# Binding the helical face of a bacterial YjdM domain protein

This site posed a problem of mixed chemistry. The target, a bacterial protein containing a YjdM C-terminal domain, presented tryptophan rings and aliphatic side chains among serines, glutamines and charged residues, spread over helices and adjoining loops. A binder had to cover the nonpolar surface while leaving the polar groups with hydrogen-bond partners or access to water.

Target sequence, possibly a single domain of the protein: MSCALCSAEGATRFFAVTGGPEEAGVQICATCQTQIEGSLEPDHWRCLASSMWSQEPAVQVLAKRTLERLADLDWARDLADQLWLDDETRAWADNQVLGSGHVDSNGAPLSAGDNVVLIKDLPVKGAGFTAKRGTAVRGISLVQDNPEHIEGRVEGQRIVILTKFVKKK

Starting minibinder, 79 residues: GNAEVTVEADKEGKATVDVTYLSKRDAELLKRKLEEYGLEFTIYREGKYWVIRITTKHKVNPKLFKLFIERLVEKIQRQ

The two are predicted to dock like this:
Amino acid sequence: MSCALCSAEGATRFFAVTGGPEEAGVQICATCQTQIEGSLEPDHWRCLASSMWSQEPAVQVLAKRTLERLADLDWARDLADQLWLDDETRAWADNQVLGSGHVDSNGAPLSAGDNVVLIKDLPVKGAGFTAKRGTAVRGISLVQDNPEHIEGRVEGQRIVILTKFVKKK
Amino acid sequence: GNAEVTVEADKEGKATVDVTYLSKRDAELLKRKLEEYGLEFTIYREGKYWVIRITTKHKVNPKLFKLFIERLVEKIQRQ
């Protein structure tokens, strides 16, 4: 099997490409997935010069979105401008849902690694303490598949916190 | 320019695009652009003209890839 983006041979996994048909996605390698979900290494993504011309619209959409994240680079901007998409595929590409849907009490987007503060006292069951309003929670993680929950360490314990009870610092 | 762009795809759907009848100037400009994009290519001389052969590692839409290369050559010839 080969990666739809970088053509590397080996194991691939499904990566959902949001904003289009239900359950649409592509088969990509671990390296591409890790970078898309984190930081992009520009030289790795030169592969998009060919993969953006894929016969699969989902690959075209993912390639365009990735090039847009590299828009500081002249070559990536040039490629993105040249990519022809039919109307349906262009609408899909433009319908990108940014972030995981996790937002703080004010609607500000939350990302893994962010720092937040509690806006109310939170009793921590089983630990016998209350996390006080104003407590900083550093280096949060986002609970997968639940946009209302994050995890963070308070008083040495990793606890689940509702996003409506935090404010991004 | 007289540049001609042809495409063929192999059994796996990977494309090869030949750009033929390039002047030396146009071949050098195209080479630089392909290097900038990181596309794989070879360059060689055929008589008084130059040829650049571009290959993809992926299954691609050959009509769209050909059009991409044609537009790139067109831009180079306008410069």

All structures here were computed, and every change in binding is a prediction rather than a measurement.

In the starting model, the binder's first helix laid Lys33, Glu36 and Tyr37 against target Arg46, Trp75, Asp78, Leu79 and Gln82. A binder loop placed His58 among target Leu5, Cys6, Ser7, Ser50 and Ser51. From the second helix, Leu64, Phe65 and Phe68 gathered around target Trp53. A script chose the replacements, making each design from the baseline, meaning the best design up to that point.

## The loop over the target's serines

Thr56Met + Lys57Thr + Val60His was predicted to diminish binding sharply. Thr56, on the binder's fourth strand, had rested against target Ser50, and Lys57 in the following loop had grazed target Ser7 and Ser50. Neither successor held a lasting contact. His60 stayed against target Trp53 and added hydrogen bonding to Ser50, but binder His58 let go of target Leu5. The new polar contacts apparently did not pay for the disturbance, though no single replacement could be blamed.

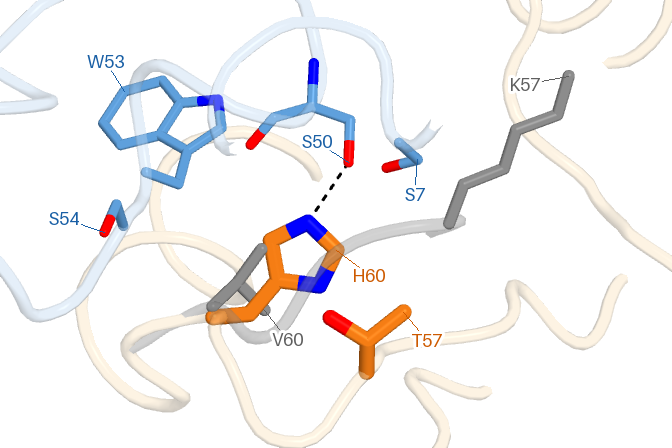
Val60His and Lys57Thr near target Ser7, Ser50, Trp53 and Ser54, with old side chains in gray, new ones in orange and target residues in blue. Only one of the repeated predictions is pictured each time, with dashes for its possible hydrogen bonds; some don't hold up in repeat predictions, and the text doesn't count them.

With Gly38Ala + Thr56Ser + Phe65His, predicted affinity decreased steeply. Ala38, in a loop, made better contact with target Arg46 than glycine had, but Ser56 only brushed target Ser50, and His65 scarcely reached target Trp53. Putting a smaller, polar ring beside that tryptophan was one plausible cost. Binder Lys75 gained a salt bridge to target Asp78, which did not rescue the design.

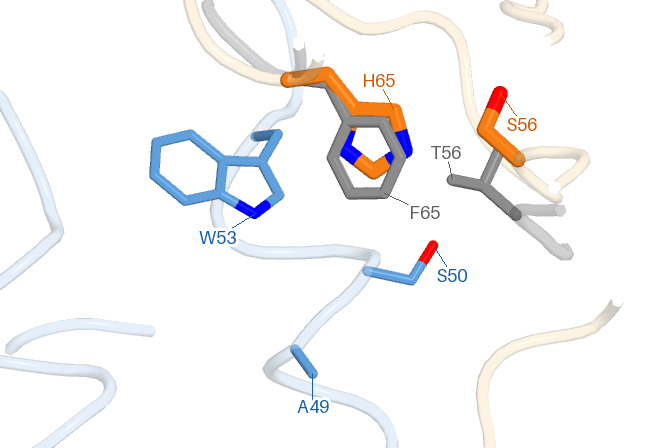
Phe65His and Thr56Ser beside target Ala49, Ser50 and Trp53.

## The binder's amino-terminal end

Thr6Ser left predicted affinity essentially unchanged. This position on the first strand had no persistent contact with the target as either residue, so the lost methyl group probably mattered little. The replacement was not kept.

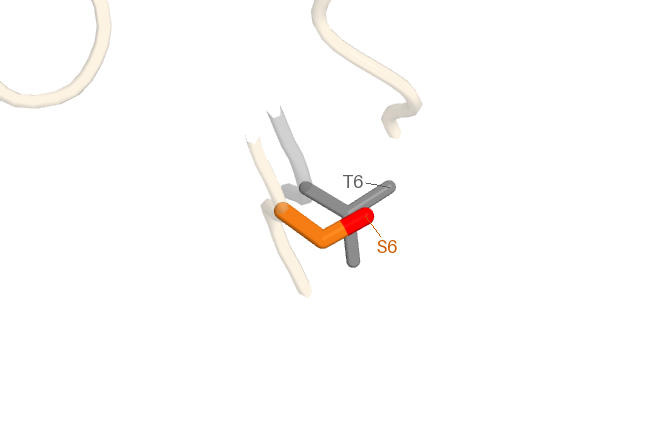
Thr6Ser, with no target residue near enough to be drawn.

Gly1Ser made no appreciable difference to predicted binding. Neither glycine nor serine at the tip of the chain engaged the target steadily, and the starting design remained the baseline.

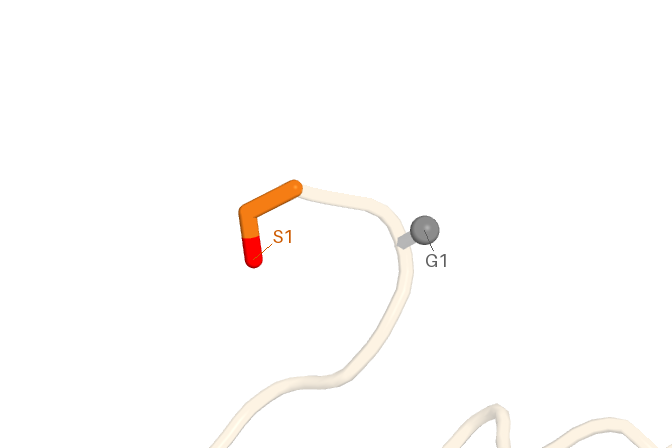
Gly1Ser, with the old binder laid onto the new pose and no target residue close enough to show.

## The helices and loop around target Trp53

Leu64Thr + Phe68His + Lys75Arg, all in the second helix, was predicted to diminish binding. Leu64 had spanned target Trp53 and Trp84, whereas threonine reached only Trp53. His68 hydrogen-bonded to target Gln82 but gave up the phenylalanine's contact with Leu79. Arg75 formed a salt bridge with target Asp78 and also bonded to Gln82. Together, the changes suggested that added polar contacts were a poor trade for nonpolar coverage here.

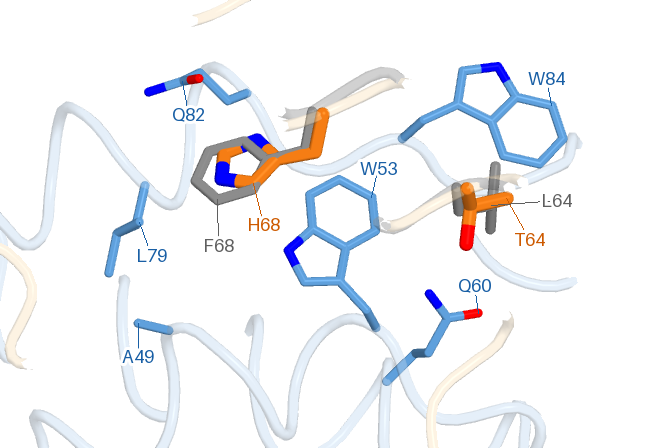
Phe68His and Leu64Thr with target Trp53, Leu79, Gln82 and Trp84.

Leu64Lys + Leu67Met + Leu72Thr, on the same helix, increased predicted affinity. Lys64 preserved the contacts with target Trp53 and Trp84, as a lysine can by laying its methylene chain along an aromatic ring. Met67 reached target Trp84, where Leu67 had made no stable contact, and Thr72 lightly touched target Gln82. Binder Lys75 also paired with target Asp78. Fuller coverage of Trp84 was a reasonable explanation, although none of the replacements was tested alone. All three entered the baseline.

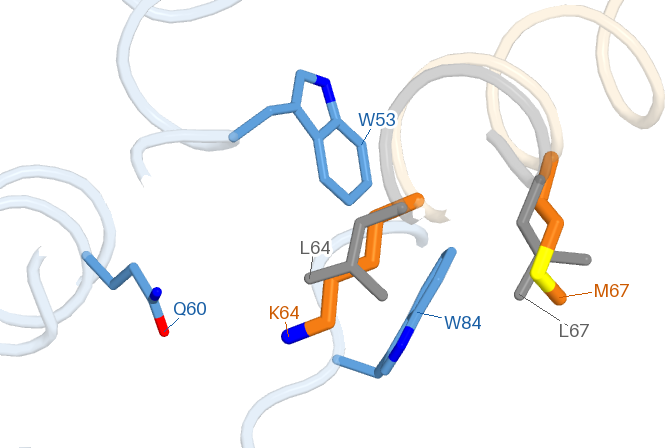
Leu64Lys and Leu67Met beside target Trp53, Gln60 and Trp84.

Phe65Ile alone brought a large decrease in predicted affinity. Isoleucine still touched target Trp53, but binder Met67 lost target Trp84, and binder His58 lost its hydrogen bond to the backbone of target Ser7. The flat phenyl ring may have seated the surrounding interface in a way that a branched side chain could not.

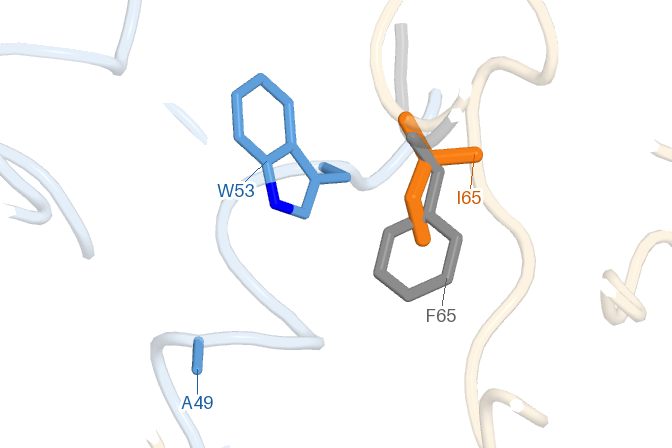
Phe65Ile next to target Ala49 and Trp53.

For Tyr37Trp + Val60Ile + Asn61His, predicted affinity decreased. In the baseline, the hydroxyl-bearing Tyr37 of the first helix hydrogen-bonded to target Asp78 and Gln82. Tryptophan kept the contacts with target Ala49 and Leu79 but made neither bond. In the loop, Ile60 and His61 retained their predecessors' backbone hydrogen bonds to target Gln55 and Trp53, respectively, while binder His58 lost its bond to target Ser7. The missing hydroxyl was a likely contributor, though its effect was not isolated.

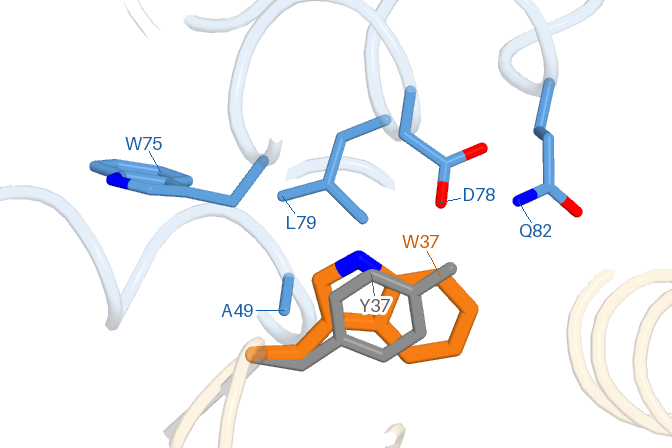
Tyr37Trp among target Ala49, Trp75, Asp78, Leu79 and Gln82.

Phe68Ile was predicted to diminish binding severely. The phenylalanine had reached from the second helix to target Trp53, Leu79 and Gln82, and with isoleucine the binder could not be placed reliably. There were thus no new contacts to interpret, but hydrophobicity alone seemed insufficient at this position.

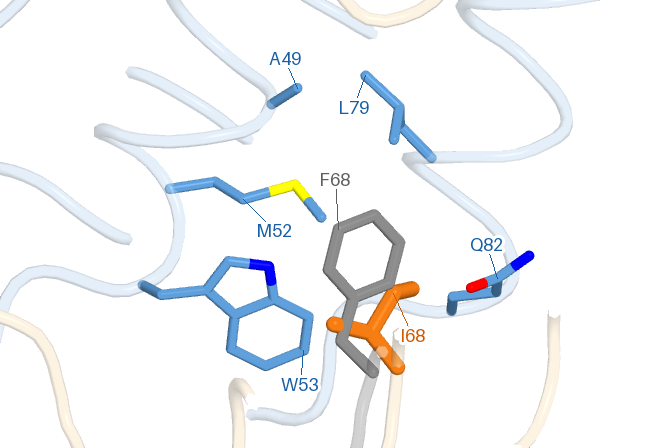
Phe68Ile with target Ala49, Met52, Trp53, Leu79 and Gln82.

Combining Lys57Arg + His58Glu + Phe65Ala greatly decreased predicted affinity. No trustworthy model of the complex emerged. Previously, Lys57 had leaned on target Ser7, His58 had hydrogen-bonded to target Leu5, Ser7 and Ser50, and Phe65 had covered part of Trp53. Given the Phe65Ile result, removing that ring might have been enough, so the effect of a negative charge at position 58 remained unknown.

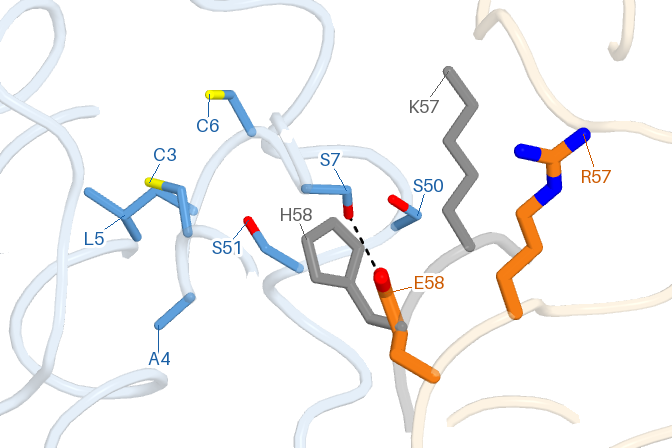
His58Glu and Lys57Arg near target Leu5, Cys6, Ser7, Ser50 and Ser51.

Leu39Val + Met67Ile + Phe68Trp was predicted to diminish binding by a wide margin. The loop residue Leu39 had lain against target Ala49 and Ser50, while the shorter valine just skimmed Ala49. Ile67 still met target Trp84. Trp68 kept target Trp53 and gained Ala49 and a hydrogen bond to Gln82, but lost Leu79. Binder Glu36 also parted from target Trp75, and the salt bridge from binder Lys75 disappeared. The bulkier ring, the shortened loop side chain or both may have shifted the fit.

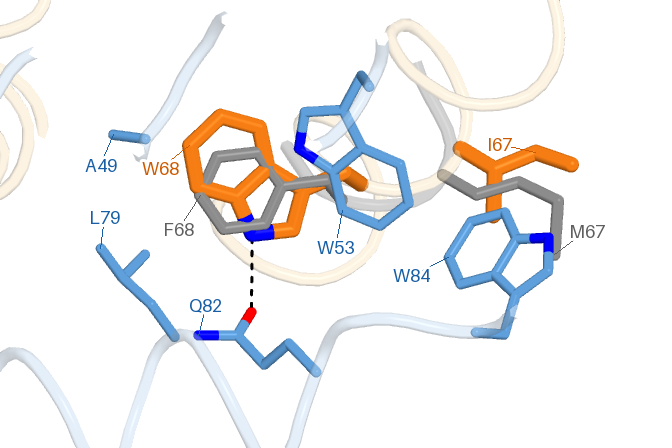
Phe68Trp and Met67Ile with target Ala49, Trp53, Leu79, Gln82 and Trp84.

## The target's amino-terminal loop and the aromatic patch

On its own, His58Tyr decreased predicted affinity substantially. Tyrosine occupied much the same site and hydrogen-bonded to the backbone of target Leu5 and Cys6, but the histidine's bonds to target Ser7 and Ser50 were gone. Its larger ring may have fitted this serine-lined site poorly despite touching so much of it.

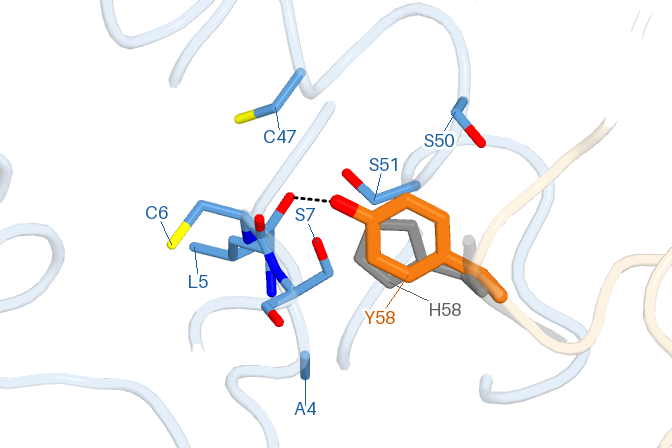
His58Tyr among target Leu5, Cys6, Ser7, Ser50 and Ser51.

Phe68Tyr was predicted to diminish binding drastically. Only a hydroxyl had been added to the ring that met target Trp53, Leu79 and Gln82, yet the binder no longer had a dependable placement. The site may have offered that group too little room or no suitable hydrogen-bond partner.

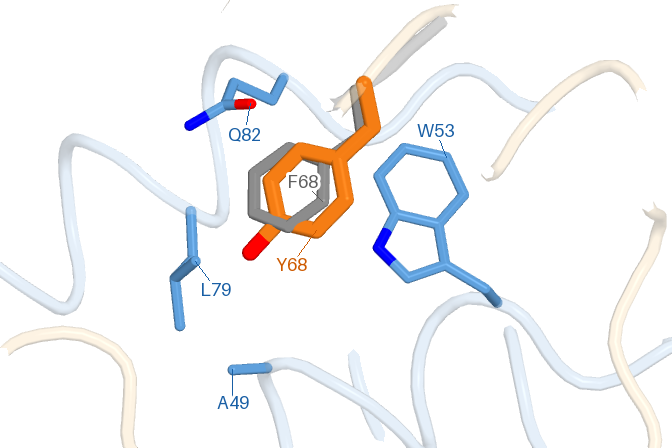
Phe68Tyr beside target Ala49, Trp53, Leu79 and Gln82.

After Val60Ser + Pro62Thr + Phe68Ala, predicted affinity decreased to far below the baseline's. Ser60 preserved the valine's contacts, and Thr62, at the start of the second helix, lost only a faint touch on target Gln55. Ala68 retained target Trp53 but fell short of Leu79 and Gln82. Binder His58 also shifted, exchanging its usual hydrogen bonds for bonding to the backbone of target Cys3. A gap left by the phenyl ring would fit the other results at position 68, although the companion replacements may have contributed.

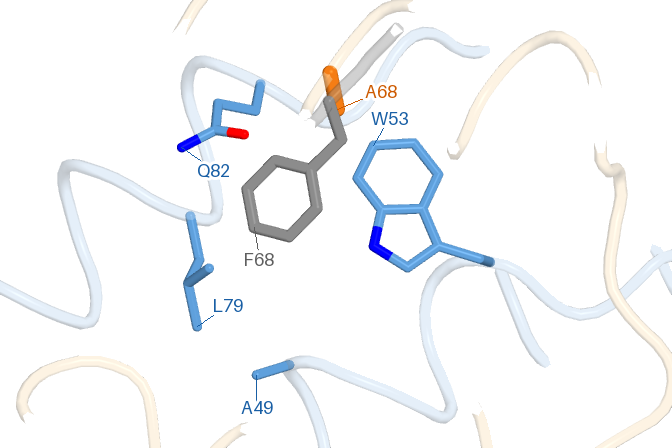
Phe68Ala facing target Ala49, Trp53, Leu79 and Gln82.

His58Gln was predicted to boost binding and was carried into the baseline. Glutamine hydrogen-bonded to target Ser7 and lay against Ser51, a smaller footprint than the histidine's, while binder Thr56 regained contact with target Ser50. The contacts alone did not explain the gain. Possibly a slim, flexible, neutral amide suited the serines better than a histidine or tyrosine ring.

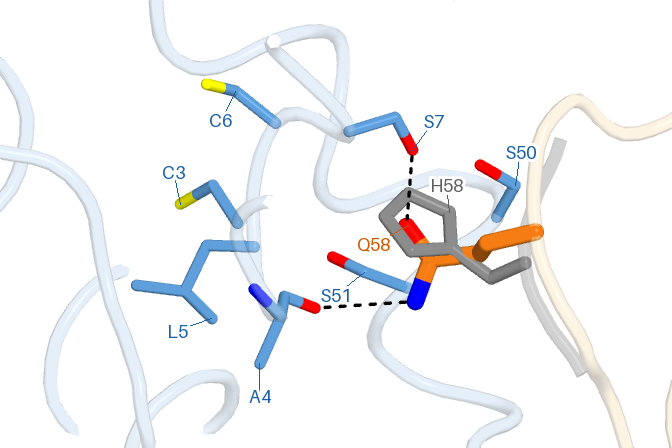
His58Gln near target Leu5, Cys6, Ser7, Ser50 and Ser51.

Leu39Ile + Val60Ile + Phe68Leu produced a steep decrease in predicted affinity. The original residues had covered target Ala49, Ser50, Trp53, Leu79 and Gln82, and although every replacement was hydrophobic, the bound arrangement became uncertain. The resemblance to Phe68Ile pointed toward the missing ring, without clearing the two loop changes.

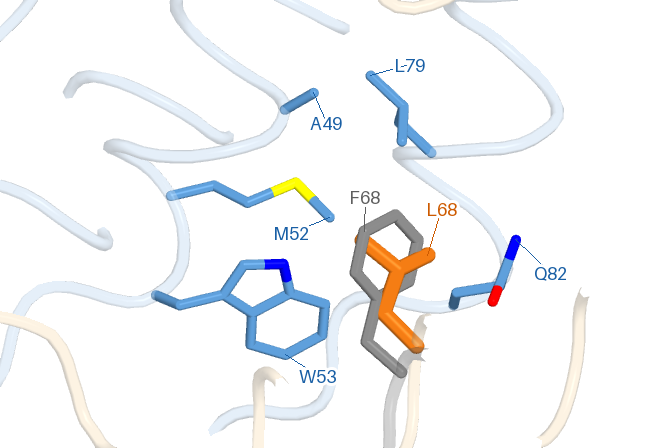
Phe68Leu with target Ala49, Met52, Trp53, Leu79 and Gln82.

Phe65Leu was predicted to diminish binding heavily. Leucine remained against target Trp53, and the only contact lost was between binder Thr56 and target Ser50, which hardly accounted for so large an effect. Since isoleucine had fared similarly, the phenyl ring's size or aromatic character probably mattered, whether to the interface or to the binder's own packing.

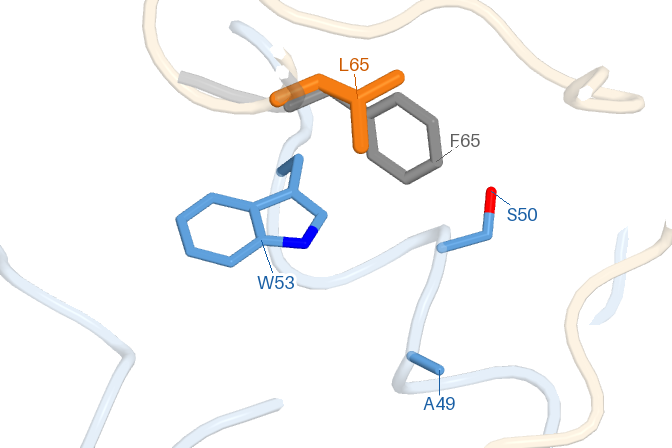
Phe65Leu next to target Ala49, Ser50 and Trp53.

## The first helix and target Trp75

With Glu36Tyr, predicted affinity increased, and the design became the baseline. Glutamate had touched target Trp75 and made a backbone hydrogen bond to Arg46. Tyrosine kept both, extended its packing to target Asp74 and Asp78, and hydrogen-bonded to the backbone of Asp74 and Trp75. Exchanging a negative charge near these aspartates for a ring with a hydrogen-bond donor plausibly helped. The gain came even though binder Gln58 lost its bond to target Ser7 and binder Lys75 lost its salt bridge to target Asp78.

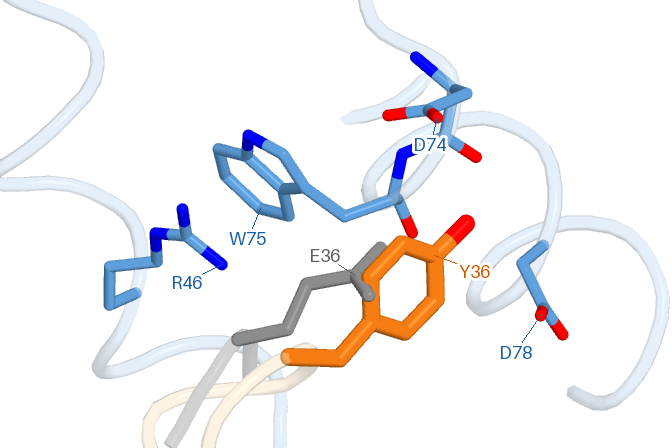
Glu36Tyr among target Arg46, Asp74, Trp75 and Asp78.

## The interface as a whole

The best design carried Glu36Tyr + His58Gln + Leu64Lys + Leu67Met + Leu72Thr. Its predicted affinity was far above that of the starting design, and its interface was modelled with confidence.

Its sequence: GNAEVTVEADKEGKATVDVTYLSKRDAELLKRKLEYYGLEFTIYREGKYWVIRITTKQKVNPKKFKMFIERTVEKIQRQ

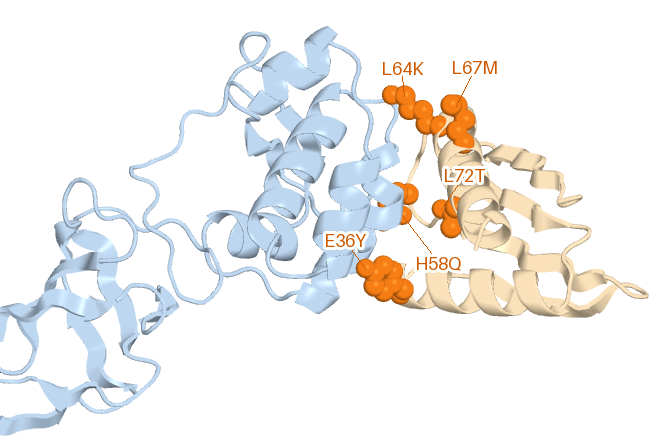
The whole final complex, with the target in pale blue, the binder in pale orange and side chains that differ from the start as orange spheres.

Above all, the predictions favored phenylalanine at binder positions 65 and 68, both against target Trp53 and the latter also reaching Leu79 and Gln82. Every design that altered either fared worse, including single changes to isoleucine or leucine at 65 and to isoleucine or tyrosine at 68. Beside them, the long, flexible Lys64 and Met67 covered target Trp84, though they were favored only as a set with Thr72.

On the first helix, the predictions preferred tyrosine to glutamate at position 36, facing target Asp74, Trp75 and Asp78. Less directly, they supported keeping binder Tyr37 for its hydrogen bonds to target Asp78 and Gln82, and binder Leu39 and Thr56 over target Ala49 and Ser50. At loop position 58 they favored glutamine, which in the final model bonded to the backbone of target Leu5 and rested against Ser7 and Ser51. The changes to avoid were a bulky ring at 58, any of the tested substitutes for the two phenylalanines, and polar contacts bought at the expense of packing around the target's tryptophans.